Mutating a nanobody against a Serendipita indica Crinkler domain protein

The surface this nanobody covered on the Crinkler effector protein N-terminal domain-containing protein from Serendipita indica consisted mainly of a short helix, the proline-rich loop after it, and a neighboring patch bearing a glutamine and an aspartate. All structures and binding effects here were computed, and none was tested experimentally.

Target sequence: MASEQNSKFFFADINNPQHVAMVTLSRSDTVGELQHQIQQRRYKDVNPFKIDLFQVDISDEGDLAQKIEEKSKDLGSPLRATYPIYEYYASPPPAKMVHILVRCSASPHDELRDKEEARGRRRPRCEAKKDP

Starting nanobody (VHH): EVQLVESGGGLVQAGGSLRLFCAASGFTVSSYYMAWLRQAPGKRREWVALIETDGSTGYADSVKDRFTISRDNAKNTVSLQMNSLKPEDTAIYFCARIENYRWSLWGQGTQVTVSS

Numbering runs sequentially along each chain, rather than by an antibody scheme. Every mutation was in the binder, and each candidate was built on the running best, initially the starting nanobody.

1. With I98L, the modeled complex seemed much more loosely bound. In CDR3, I98 had rested against target A90, whereas the leucine variant found no reliable binding position. Leucine is just as large but branches farther from the backbone, so shape probably mattered more than hydrophobicity alone.

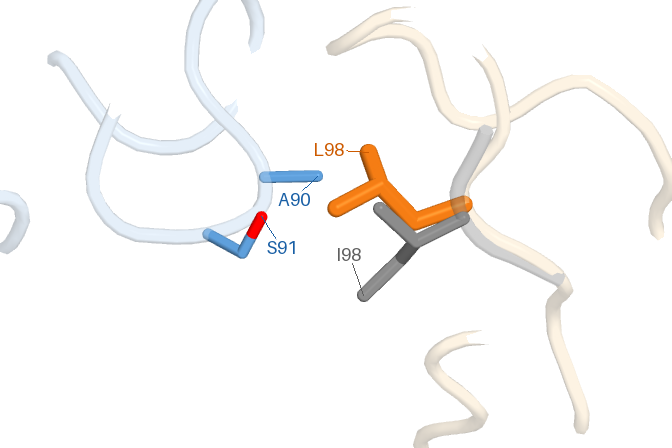
I98L overlaid on the earlier pose near target A90 and S91, with the old side chain gray, the new one orange and target residues blue. Dashes in these pictures mark polar contacts in a single prediction; the text counts only contacts that most of the models share.

2. The G58F/I98Y mutant was expected to bind far less avidly than the running best. Binder G58, in CDR2, had only grazed target A2, and the mutant could not be placed with confidence. A tyrosine ring may have crowded target A90, although the added phenylalanine could also have been responsible.

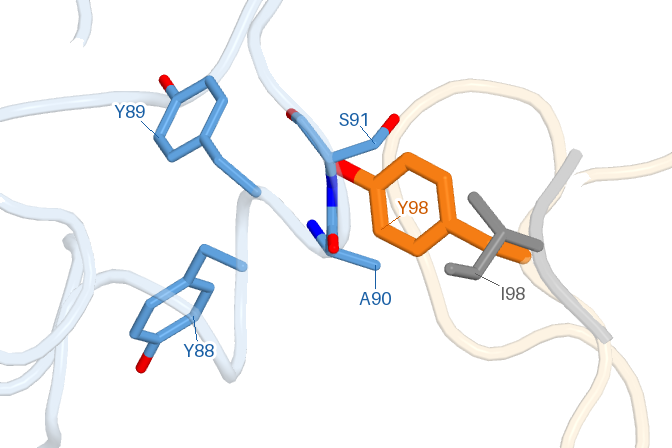
I98Y superimposed on the earlier pose, beside target Y88, Y89, A90 and S91.

3. Relative to the running best, T57I with I98L made the predicted interaction much weaker. Binder T57, in CDR2, had hardly reached target A2, and no convincing complex emerged. Since I98L had already done badly alone, this candidate said little about T57I except that it offered no rescue.

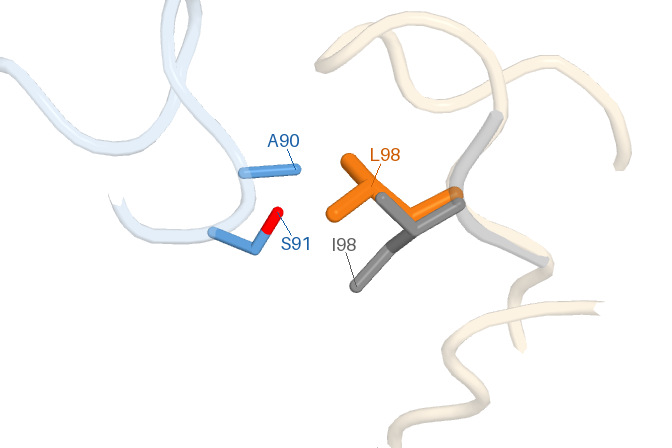
I98L laid onto the earlier pose, with target A90 and S91.

4. Y101F vs. the running best: weaker, by prediction. This CDR3 tyrosine had hydrogen-bonded to target D57 and the V56 backbone, lain against target Y89, S91, P93, P94 and M97, and shared a backbone-to-backbone hydrogen bond with target A90. Phenylalanine left the binding geometry uncertain. One possible reading was that a ring beside that polar patch needed its hydroxyl.

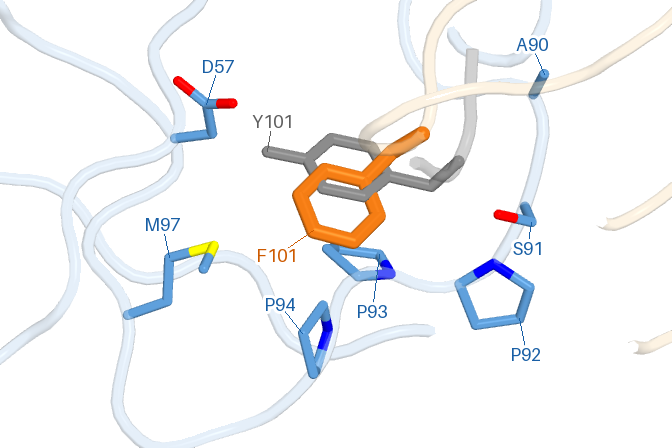
Y101F among target D57, A90, S91, P93, P94 and M97.

5. Our calculations indicated that R102S strongly disfavored complex formation. In CDR3, R102 had formed a salt bridge with target D57 while lying against and hydrogen-bonding to target Q55. Short, neutral serine probably could replace neither the reach nor the charge, and the variant had no well-defined placement.

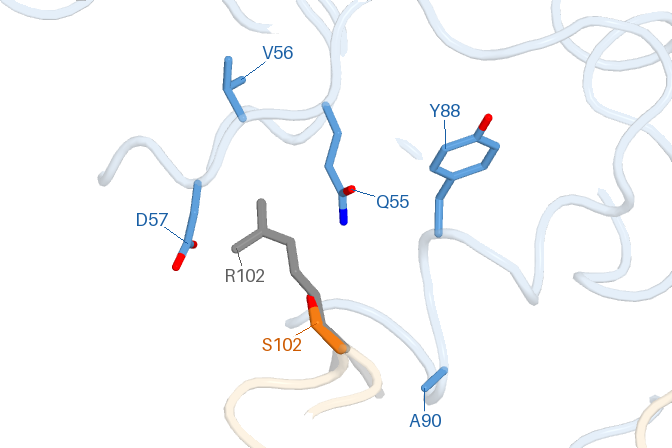
R102S with target Q55, V56, D57, Y88 and A90.

6. With Y101G, the modeled complex seemed about as tightly bound. Glycine gave up all the tyrosine's side-chain contacts but retained the backbone hydrogen bond to target A90. The ring thus appeared dispensable, and removing it was tolerated better than leaving it without a hydroxyl. The starting nanobody remained the running best.

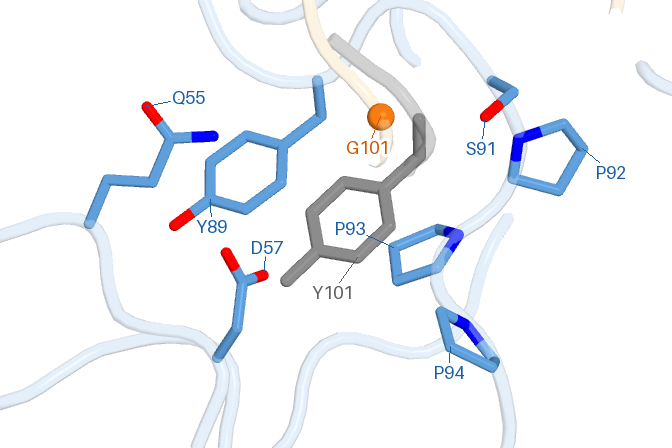
Y101G beside target Q55, D57, Y89, S91 and P93.

7. The W103K mutant was expected to bind much less avidly than the running best. In CDR3, W103 had donated a hydrogen bond to the backbone of target Y86 and covered target E87 and A90. The lysine variant yielded no trustworthy arrangement, perhaps because a flexible, charged chain cannot reproduce the indole's flat face and fixed donor.

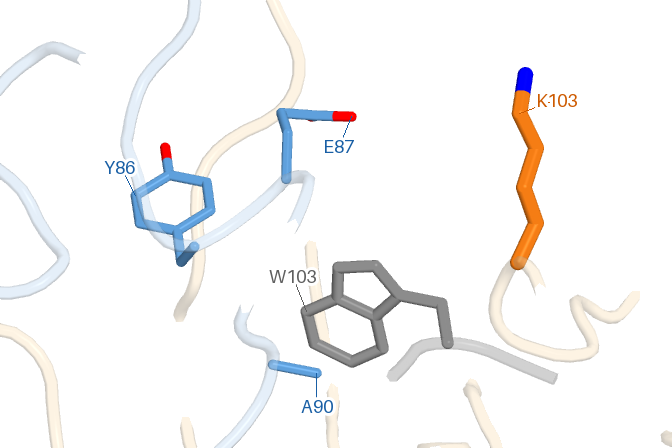
W103K overlaid on the earlier pose at target Y86, E87 and A90.

8. Relative to the running best, I98P with Y101W made the computed interaction far weaker. Both original residues had contacted target A90, and the new contacts could not be established. Proline may have distorted CDR3, or tryptophan may have been too bulky, but their effects were not separable.

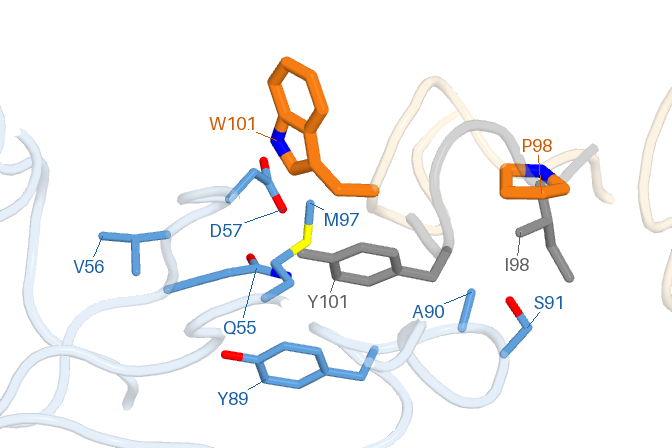
Y101W and I98P superimposed on the earlier pose, near target D57, Y89, A90, S91 and M97.

9. R102M vs. the running best: much weaker in the calculations. Methionine kept much of arginine's length, yet this variant also lacked a dependable pose. Together with the serine result, that suggested the position needed charge and hydrogen bonding toward target D57 and Q55.

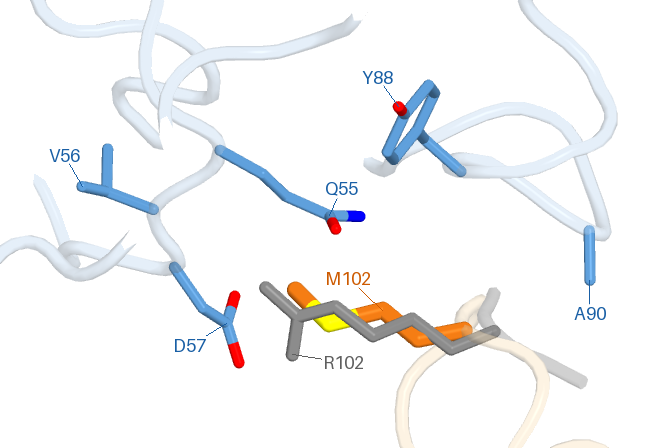
R102M near target Q55, V56, D57, Y88 and A90.

10. Our calculations indicated that Y33D favored complex formation. In CDR1, tyrosine had simply leaned on target S91. Aspartate kept that contact and added a hydrogen bond, while binder L50 also came against the same serine. A compact acceptor plausibly suited this small polar residue better than a large ring. Y33D was carried forward.

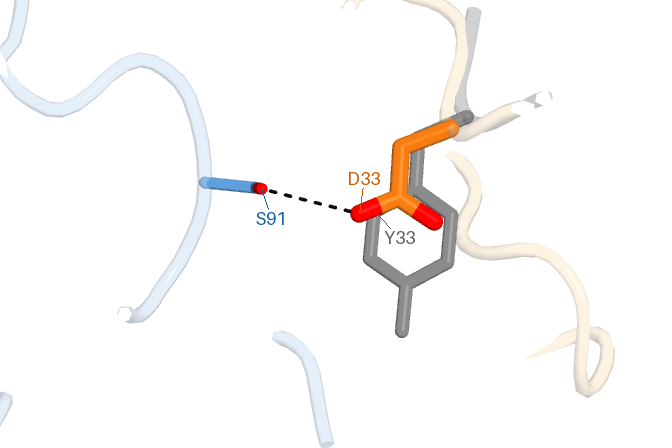
Y33D next to target S91.

11. With Y59W and Y101V, the modeled complex seemed more tightly bound. In CDR2, Y59 had brushed target E4, and tryptophan made no lasting contact. Binder V101 lost the hydrogen bonds to target V56 and D57 but still touched target Y89 and P93 and kept the backbone bond to target A90. That fitted the earlier tolerance of glycine, though the contacts did not explain the gain and neither mutation could be credited alone. Both joined the running best.

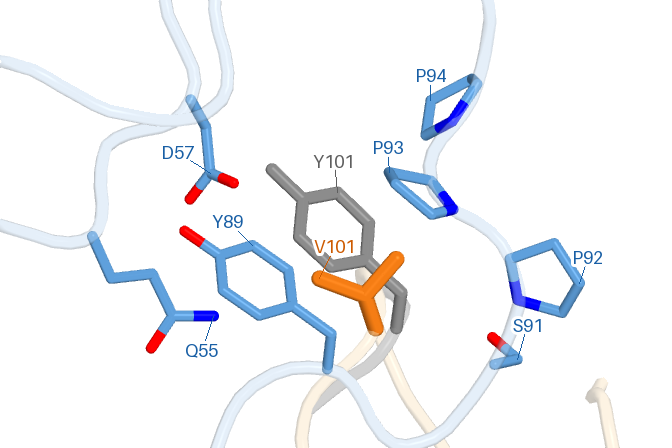
Y101V with target D57, Y89, S91, P93 and P94.

12. The S56V mutant was expected to bind far less avidly than the running best. In CDR2, S56 had rested on target M1. Valine lost that contact, while binder W59 picked up one with target S3. The branched, hydrophobic side chain may have shifted CDR2, but these small contact changes hardly accounted for so large a drop.

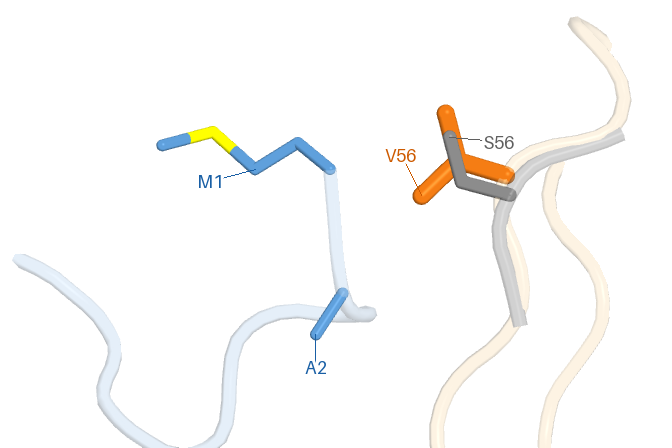
S56V near target M1 and A2.

13. Relative to the running best, S56G made the predicted interaction neither appreciably stronger nor weaker. Glycine also lost the contact with target M1, suggesting that valine's penalty came from its own bulk or backbone preferences. Serine was retained.

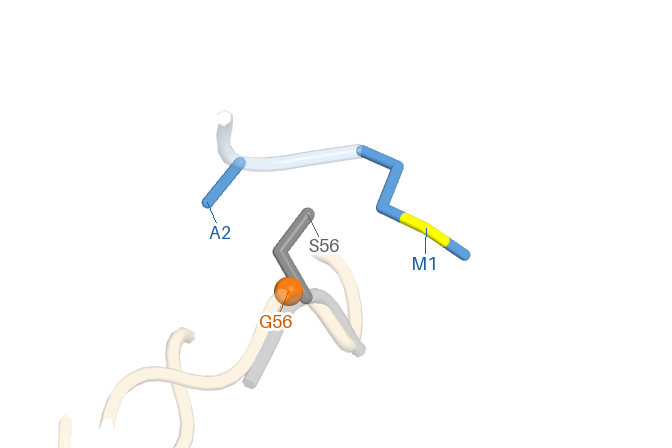
S56G beside target M1 and A2.

14. G58S vs. the running best: stronger, as modeled. This CDR2 glycine had no persistent target contact, and serine only skimmed target Q5 and R27. Such slight contact was a thin explanation, so serine may instead have helped by restricting the binder's backbone. G58S was kept.

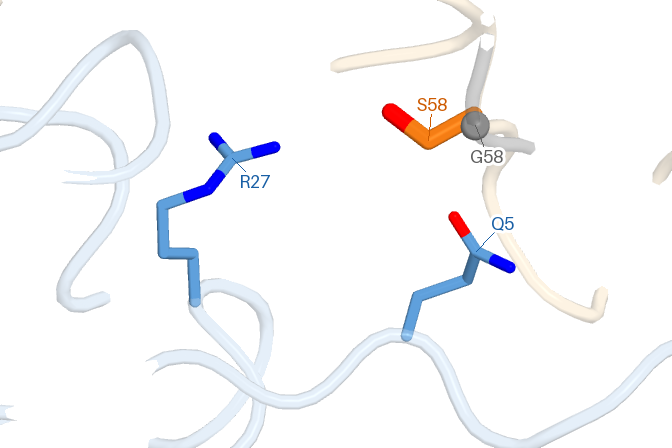
G58S with target Q5 and R27.

15. Our calculations indicated that W59Y with W103R strongly disfavored complex formation. Binder W59 had scarcely met target Q5, whereas binder W103 had bonded to the target Y86 backbone and lain against target A90. No credible placement was found. Losing the CDR3 indole was the likelier cause given W103K, but the reversion at binder position 59 may have contributed.

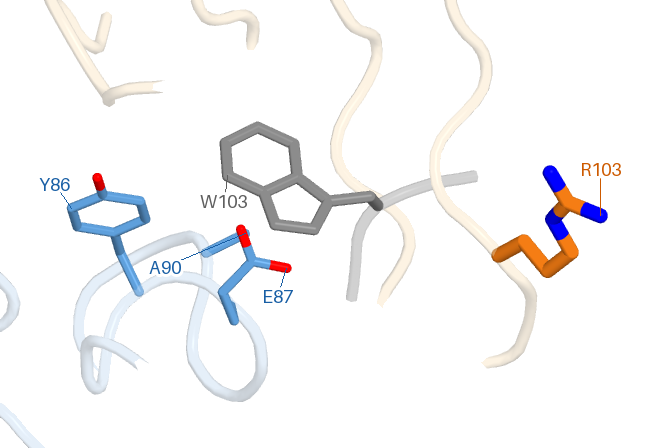
W103R laid onto the earlier pose by target Y86, E87 and A90.

16. With E52D, the modeled complex seemed more loosely bound. In CDR2, E52 had sat against target P92, while aspartate held no consistent contact. The charge was unchanged, so the missing methylene probably left the side chain too short. Glutamate stayed.

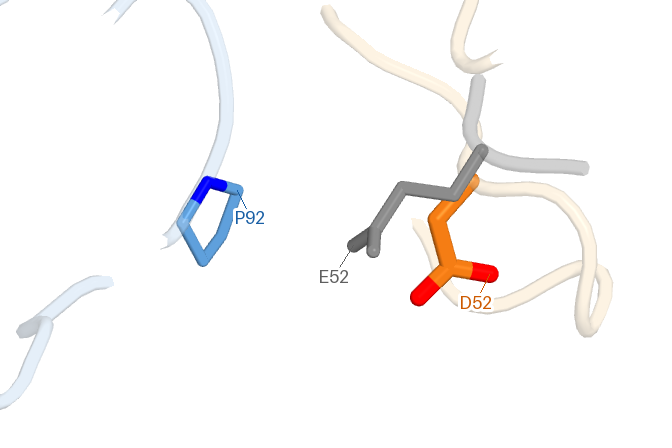
E52D next to target P92.

The best design overall was candidate 14, which carried Y33D, G58S, Y59W and Y101V. It had a confidently modeled interface and was predicted to bind far better than the starting nanobody.

Final sequence: EVQLVESGGGLVQAGGSLRLFCAASGFTVSSYDMAWLRQAPGKRREWVALIETDGSTSWADSVKDRFTISRDNAKNTVSLQMNSLKPEDTAIYFCARIENVRWSLWGQGTQVTVSS

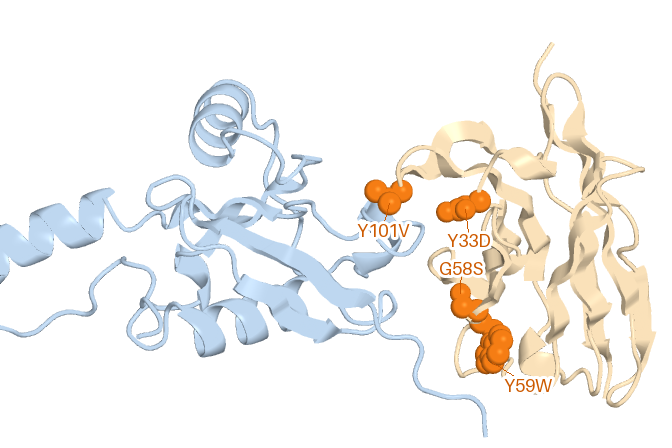
The whole final complex, with the target pale blue, the binder pale orange and the side chains changed by Y33D, G58S, Y59W and Y101V as orange spheres.

Against this target, the predictions favored an interface carried by CDR3: isoleucine at 98 against target A90 and S91, arginine at 102 reaching target Q55 and D57, and tryptophan at 103 bonding to the target Y86 backbone. Binder position 101 could be small, with its backbone bond to target A90 intact. In the final model, binder N100 also bonded to target D57 and framework W47 to target Y86, though neither was varied.

Around that core, the predictions favored a small acceptor at binder 33 for target S91, glutamate's reach at binder 52 for target P92, and serine at binder 58. Binder W59 was supported only in combination with V101. They argued against reshaping binder I98, neutralizing R102, trading W103 for a cation, shortening E52, or placing phenylalanine at 101 or valine at 56.